Designing a minibinder against dephospho-CoA kinase

The target is dephospho-CoA kinase from Mycoplasmatota, the enzyme that completes the synthesis of coenzyme A. The sequence used here may be a single domain of it.

Target sequence: MVAIIGEVASGKTFFVNQLKEMGYKVFISDEYVNFLYEKNDEIKNNFRKVFGDLVIQNNKISKEFLKQKIRENFEYIYTIEDMVFPHIFSHFKTQKYDFAEIPVLVSKNINFLTFFNKVINVVPSTEKLDLQRKKRNVDNSFFDALNNKNASFLAKNTLFMNIDIVNIYEYNHQNTELIKKFLIDNNILN

The binder is a 63-residue minibinder that meets the target with two helices and the loop between them.

Starting design: SLNEKLMELVLKFIDKVDELKKEYFDKGKKDGISEELVEMYRSEKKDLEDEFSEEVKEARKKN

In silico complex, binder last:
Amino acid sequence: MVAIIGEVASGKTFFVNQLKEMGYKVFISDEYVNFLYEKNDEIKNNFRKVFGDLVIQNNKISKEFLKQKIRENFEYIYTIEDMVFPHIFSHFKTQKYDFAEIPVLVSKNINFLTFFNKVINVVPSTEKLDLQRKKRNVDNSFFDALNNKNASFLAKNTLFMNIDIVNIYEYNHQNTELIKKFLIDNNILN
Amino acid sequence: SLNEKLMELVLKFIDKVDELKKEYFDKGKKDGISEELVEMYRSEKKDLEDEFSEEVKEARKKN
């Protein structure tokens, strides 16, 4: 599989949606986590045990409730990851995708690198980064900085066994024809 | 092996960043959150990133 990583506001979602329009099978981590939060009884039961019954709203795990809990105690991020990431790992053992958008390649307890032979790092434009910073209040900027998974930084600095890392820039993914050219030029999926 | 050394360096970096996150979360709770606090965190994280990058370069030279 080919991993897709990138910072918040990098244009990663726009790029991934175009890959889906081109007919590729694409895993999107946030979509799968939303599915787990709605449909997976094991995860719901585990979250209820840790966070209490209020974590379940409308028969699904409330992301807004979790966001509030993380701001009260930052270490809840690690508790959530420990409950969720093993499900993603098991999913990749049985399901194959052309591309997988993921927030992290390696964490303390899990190594997703075994599933990938190439990594596409989506590089944000300087203009979009500046707009993002100006729109966020200082509290959101702080928690976004703490929530950064370092995937792009680690990818650039840790080429493991036959894993190629390529950057894609805004001018390479403005439309599906440009994306097709980028994929061909970088020998990504025939 | 190089891959084992690189993984060791990655896990070390993750640990150091996690400790930095905890330190700055506690500062934010105690003293309040400001733009200065965010920039101090980013600056210290940048130092950890530079240290990691040098360790990776050194590990690659030995191969």

The site is largely helical. It includes the target's Phe74, Glu75 and Tyr78, the segment from Val138 to Leu146, and Phe153 and Leu154, with loops contributing Val106 to Lys108, Asn148 to Asn150, and Asn157 to Met161. Below, every residue numbered above 63 belongs to the target, and the rest belong to the binder.

The structures are computational models, and all binding outcomes are predicted by scoring their interfaces, not measured. Each mutant is made from, and compared with, the working design, meaning the best one so far.

What happens with Phe52Ile, in the binder's second helix? The mutant scores level with the starting design, which stays in place. Phenylalanine rests against Phe153, Leu154 and Asn157, whereas the smaller isoleucine keeps no steady hold on the target. Those lost contacts do not show up in the outcome.

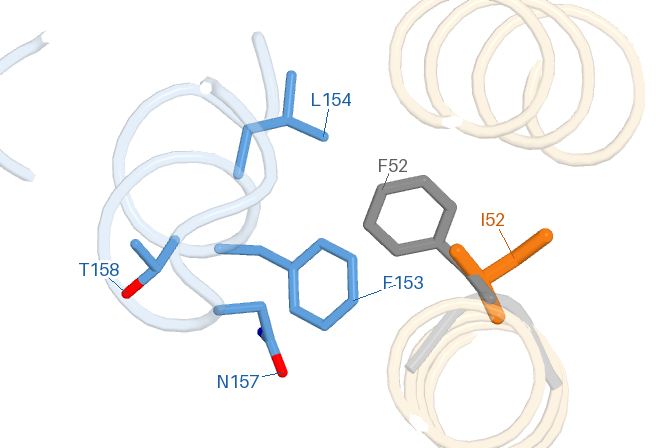
Phe52Ile near the target's Phe153, Leu154 and Asn157, with the old side chain in gray, the new one in orange and target residues in blue. Here and below, any dashes link polar atoms that lie close in one sampled model; the text goes by what most predictions agree on, which may be fewer bonds.

How does Leu11Ser fare in the first helix? It is expected to be a weaker binder and is dropped. Leucine only grazes Val106, Ser107 and Lys108, and serine makes no lasting contact. The effect spreads, however: Ile14 loses Val106 and Leu154, and Asn3 no longer lies against Met161. Leucine is hydrophobic and favors helices, so it may help hold its neighbors in position.

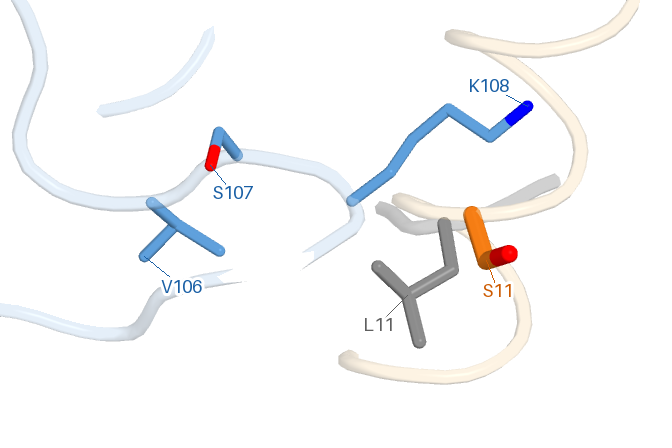
Leu11Ser beside the target's Val106, Ser107 and Lys108.

What does Lys45Ile do in the second helix? This mutant scores far below the working design and is discarded. Lysine donates a hydrogen bond to Asn150, which isoleucine cannot do. The model finds no reliable placement for the mutant, so there are no new contacts to inspect. A branched, wholly nonpolar side chain may be a poor match for this polar loop.

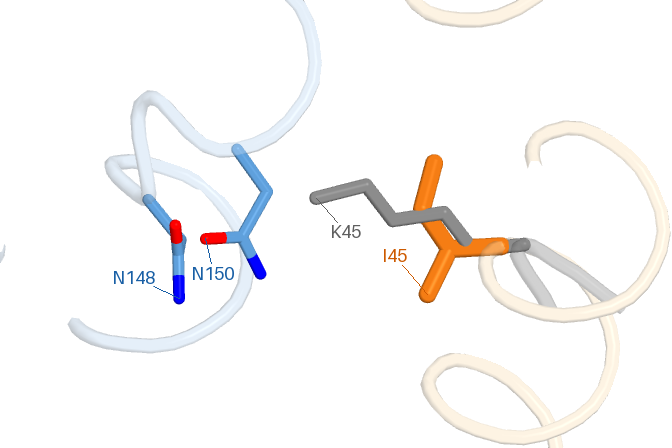
Lys45Ile with the target's Asn148 and Asn150.

Does reversing a charge with Glu49Lys matter, one turn further along? By the model, binding is about as likely as before, so glutamate stays. Both residues lean on Phe153, probably through the carbon stretch they have in common, which would explain why the charge at the tip matters little.

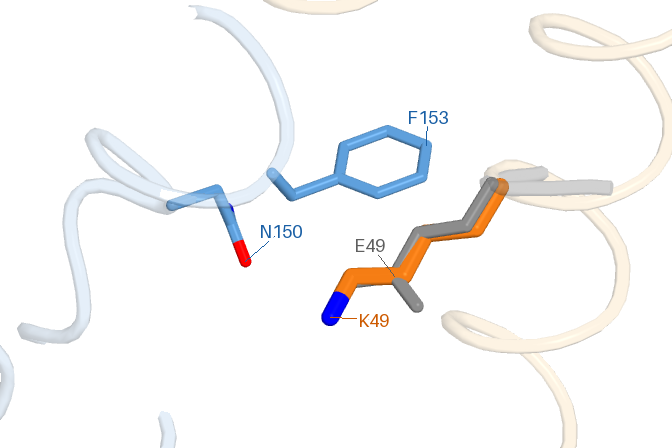
Glu49Lys near the target's Asn150 and Phe153.

What about Phe52Trp? The mutant scores above the starting design and becomes the working design. Tryptophan keeps Phe153 and Leu154 and trades Asn157 for Phe160. Nearby, Val10 gains Phe153 and Phe160 while losing Leu154, and Phe13 lets go of Asn150 and Leu154. The larger ring may help the binder settle around the target's two phenylalanines. Since isoleucine cost nothing here, the score does not simply follow side-chain size.

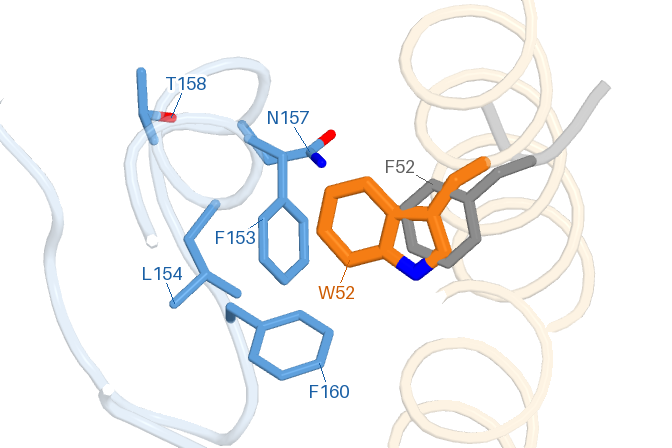
Phe52Trp among the target's Phe153, Leu154, Asn157 and Phe160.

How does Met7Tyr compare, near the start of the first helix? Predicted binding is essentially unchanged, and methionine is retained. Methionine touches Val106 and Met161, while tyrosine touches Val106 and Asn111. Exchanging one neighbor for another appears to be an even trade.

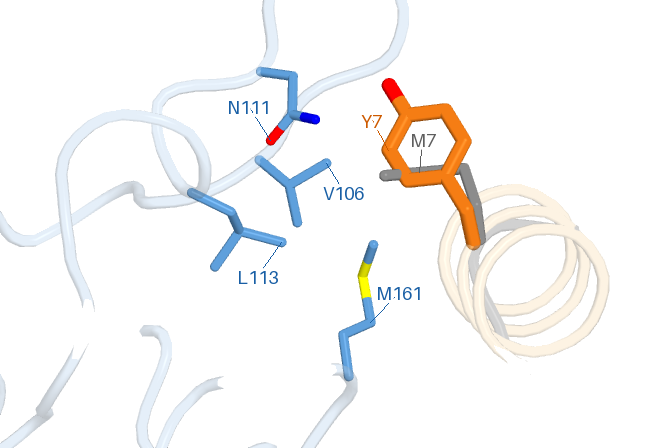
Met7Tyr with the target's Val106, Asn111 and Met161.

What follows from Lys45Tyr? It scores on a par with the working design and is not adopted. By now the lysine only brushes Asn148 and Asn150, and tyrosine just reaches Asn150. Lysine itself is therefore dispensable in this design. Unlike isoleucine, both residues are long and end in a polar group, which may be what the position needs, though isoleucine was tried before Trp52 was present.

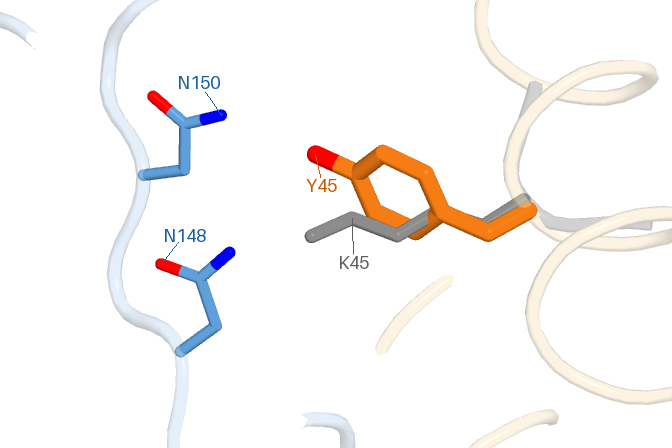
Lys45Tyr beside the target's Asn148 and Asn150.

Does Ser53Ile alter anything in the second helix? The mutant is expected to be neither stronger nor weaker, so serine remains. Both side chains sit against Lys156. The added hydrophobic bulk finds no new partner.

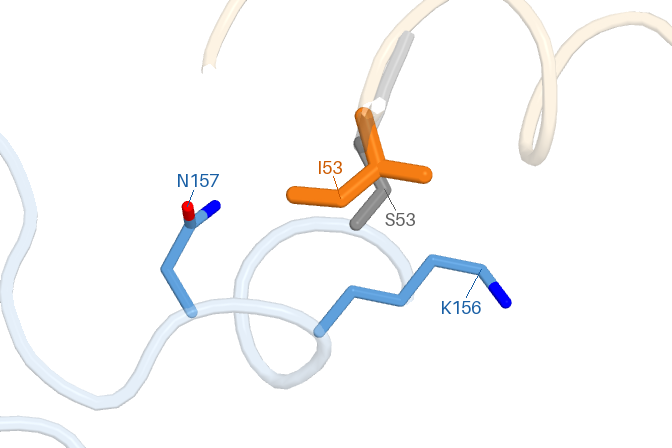
Ser53Ile near the target's Lys156 and Asn157.

What is the effect of Tyr24Phe, late in the first helix? The score holds steady, and the working design keeps tyrosine. Either ring meets Phe142, which suggests that the hydroxyl contributes little to this contact.

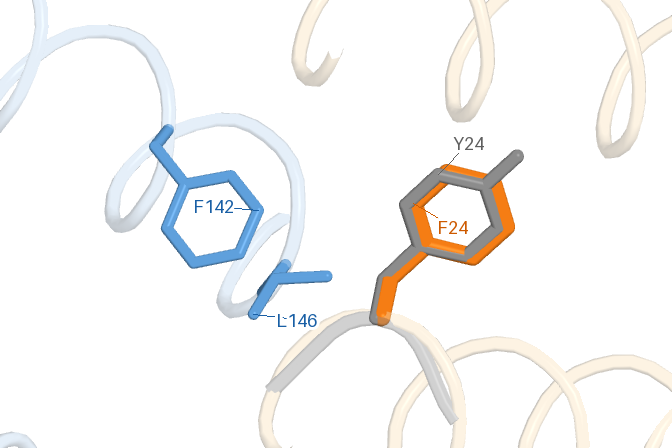
Tyr24Phe with the target's Phe142 and Leu146.

And Phe13Leu, in the middle of that helix? The model finds it about equally likely to bind, and it is not carried forward. Leucine touches Phe153 just as phenylalanine does, although Val10 loses its own contact with that residue. An aliphatic side chain seems adequate here.

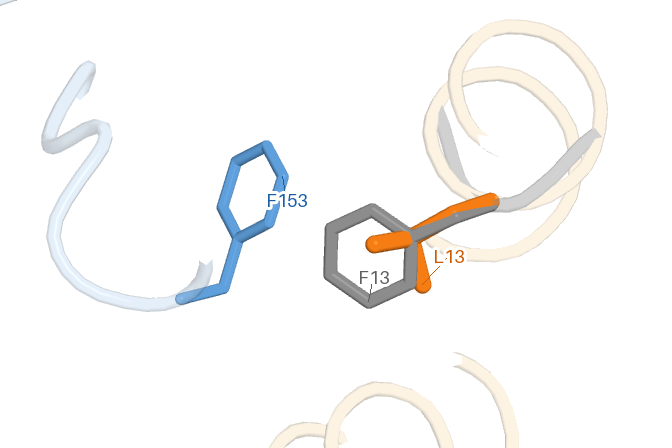
Phe13Leu beside the target's Phe153.

Where does Arg42Lys lead, in the second helix? It scores much like the working design, which keeps arginine. Arg42 lies against Arg133, bringing two positive charges together, while lysine leaves that contact and only skims Ala145. Either the repulsion is mild, or relieving it is offset by the lost contact.

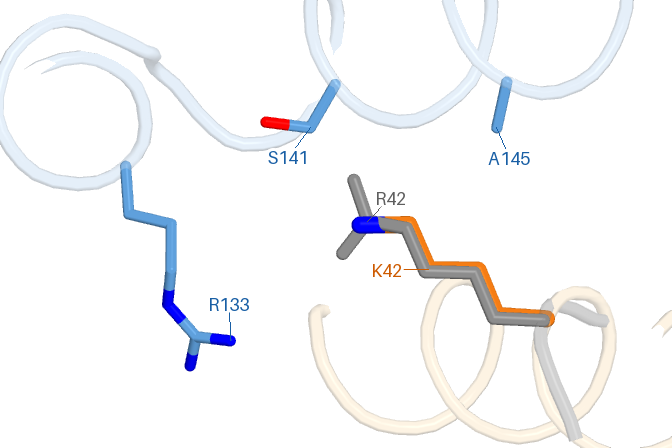
Arg42Lys near the target's Arg133, Ser141 and Ala145.

How does the first helix take Lys21Leu? The mutant is less likely to bind, by the model, and is set aside. Lysine touches Phe74 and Leu146 and hydrogen-bonds to the backbone of Leu146. Leucine keeps both nonpolar contacts and adds Lys149, but cannot form that bond. The surroundings shift too: Asp18 gains a salt bridge to Lys149, while Tyr24 loses Phe142 and Ile33 loses Phe143. A plausible reading is that the hydrogen bond helps align this end of the binder.

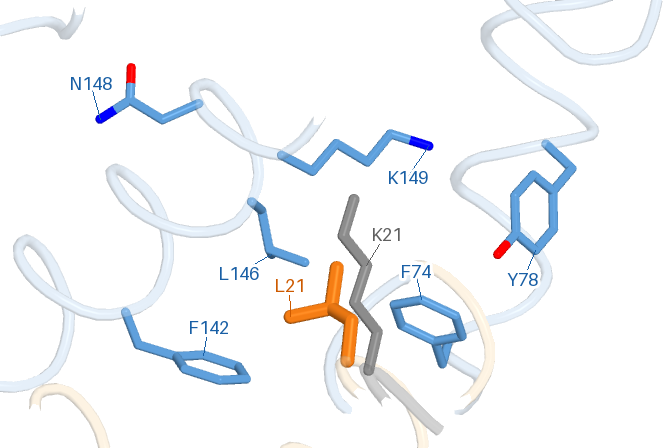
Lys21Leu among the target's Phe74, Tyr78, Leu146 and Lys149.

What comes of Tyr41Phe in the second helix? Expected binding stays about the same, and tyrosine is kept. Both rings cover Ala145 and Leu146, so, as at position 24, the hydroxyl appears optional.

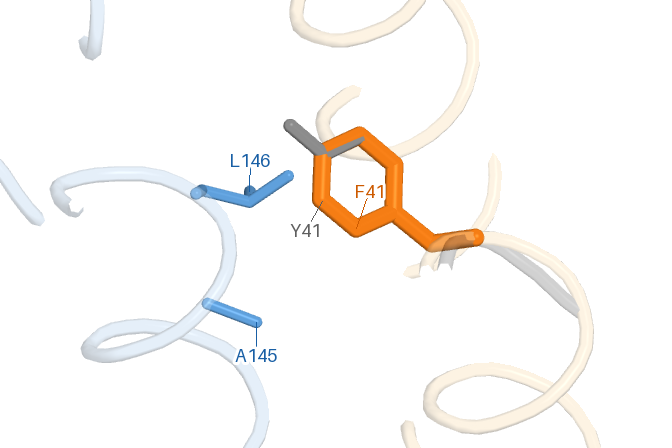
Tyr41Phe with the target's Ala145 and Leu146.

How does Asp18Tyr turn out in the first helix? It is expected to be a stronger binder and takes over as the working design. Aspartate touches and hydrogen-bonds to Tyr78 and forms a salt bridge with Lys108. Tyrosine gives up both polar links, but spreads across Phe74, Glu75 and Tyr78 and hydrogen-bonds to Glu75. Lys21 now bonds to Tyr78, and Lys22 exchanges its salt bridge with Glu75 for contact with Phe74. Covering this aromatic patch apparently outweighs the lost charge pairs.

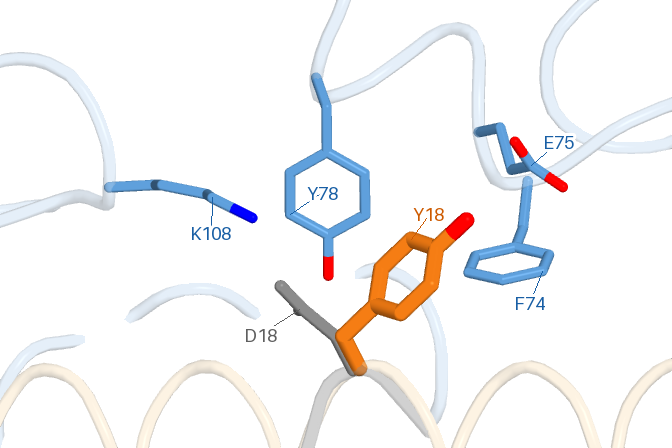
Asp18Tyr with the target's Phe74, Glu75, Tyr78 and Lys108.

What does Lys21Gln do next to that tyrosine? The mutant scores above the working design and replaces it, carrying Trp52 and Tyr18 along. Glutamine preserves lysine's contacts with Phe74 and Leu146 and its hydrogen bonds to Tyr78 and the Leu146 backbone, and it also nestles against Tyr78. A neutral amide may be easier to bury among these side chains than a positive charge. Taken with the leucine result, this suggests a need for hydrogen bonding rather than charge.

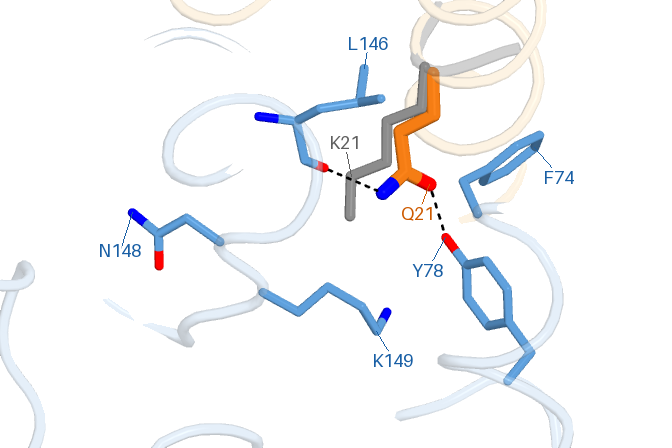
Lys21Gln among the target's Phe74, Tyr78, Leu146 and Asn148.

What does the model make of Phe25Tyr, one turn on? It predicts a weaker binder, so phenylalanine stays. Phe25 fits among Glu72, Asn73, Phe74, Phe143 and Leu146. Tyrosine keeps the last three and forms hydrogen bonds to the backbone of Arg71, Glu72 and Asn73. The contacts alone do not explain the drop. Perhaps the hydroxyl crowds the pocket, or its new bonds fail to repay the cost of shedding water.

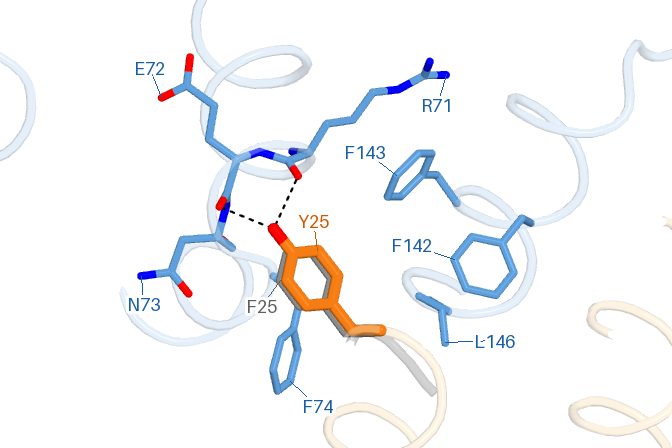
Phe25Tyr with the target's Arg71, Glu72, Asn73, Phe74, Phe143 and Leu146.

What happens on restoring the original residue with Trp52Phe? The score hardly moves, and tryptophan remains. Phenylalanine now reaches the same Phe153, Leu154 and Phe160. Tryptophan's earlier advantage thus seems to depend on context: with Tyr18 and Gln21 present, the smaller ring serves about as well.

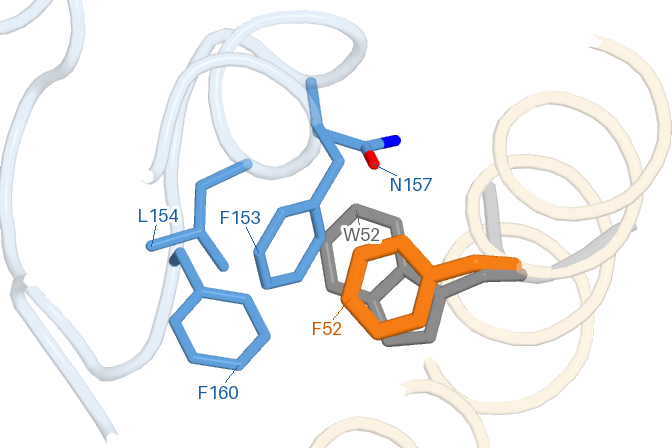
Trp52Phe among the target's Phe153, Leu154 and Phe160.

Does Val10Ile make a difference in the first helix? By the model, the mutant is about as likely to bind, and valine is retained. Isoleucine keeps Val106 and Phe160 and adds Phe153. There is evidently room for another carbon, but no clear reward for it.

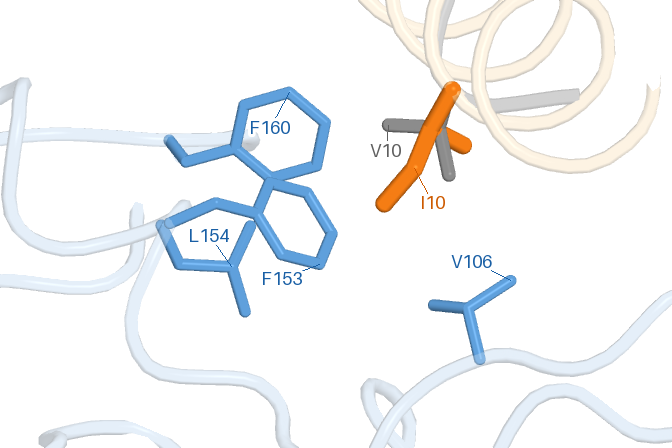
Val10Ile with the target's Val106, Phe153 and Phe160.

The best design overall is Asp18Tyr/Lys21Gln/Phe52Trp. It scores far above the starting design, and its interface is modelled with confidence.

Final design: SLNEKLMELVLKFIDKVYELQKEYFDKGKKDGISEELVEMYRSEKKDLEDEWSEEVKEARKKN

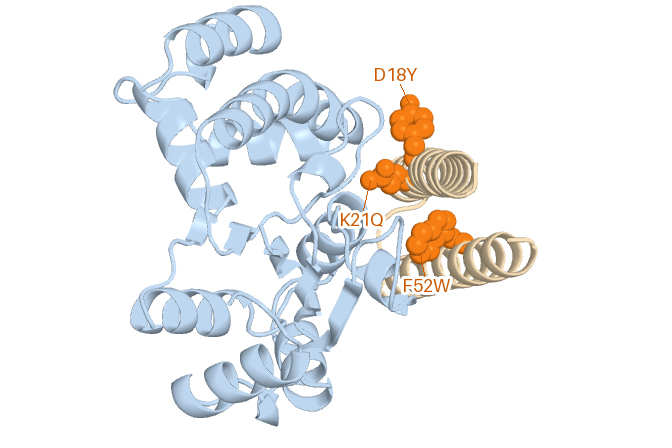
The whole final complex, with the target in pale blue, the binder in pale orange and the side chains that differ from the start as orange spheres.

What, then, does this target want from a binder? Around its Phe74, Tyr78 and Leu146, the predictions favor tyrosine at binder position 18, covering the aromatic patch and bonding to Glu75, and glutamine at 21, bonding to Tyr78 and the Leu146 backbone. At 25 they favor phenylalanine, a ring with no hydroxyl.

Around the target's Phe153, Leu154 and Phe160, they favor hydrophobic contact, with some freedom: tryptophan or, in the final setting, phenylalanine at 52, valine or isoleucine at 10, and phenylalanine or leucine at 13. Either tyrosine or phenylalanine serves at 24 and 41. Ile33, Leu37 and Val38 also meet Phe142 in the model, but were never varied. The changes tried at 7, 42, 49 and 53 make little predicted difference.

The predictions argue against serine in place of Leu11, leucine at 21, tyrosine at 25 and, most strongly, isoleucine at 45, where a long side chain with a polar tip appears the safer choice.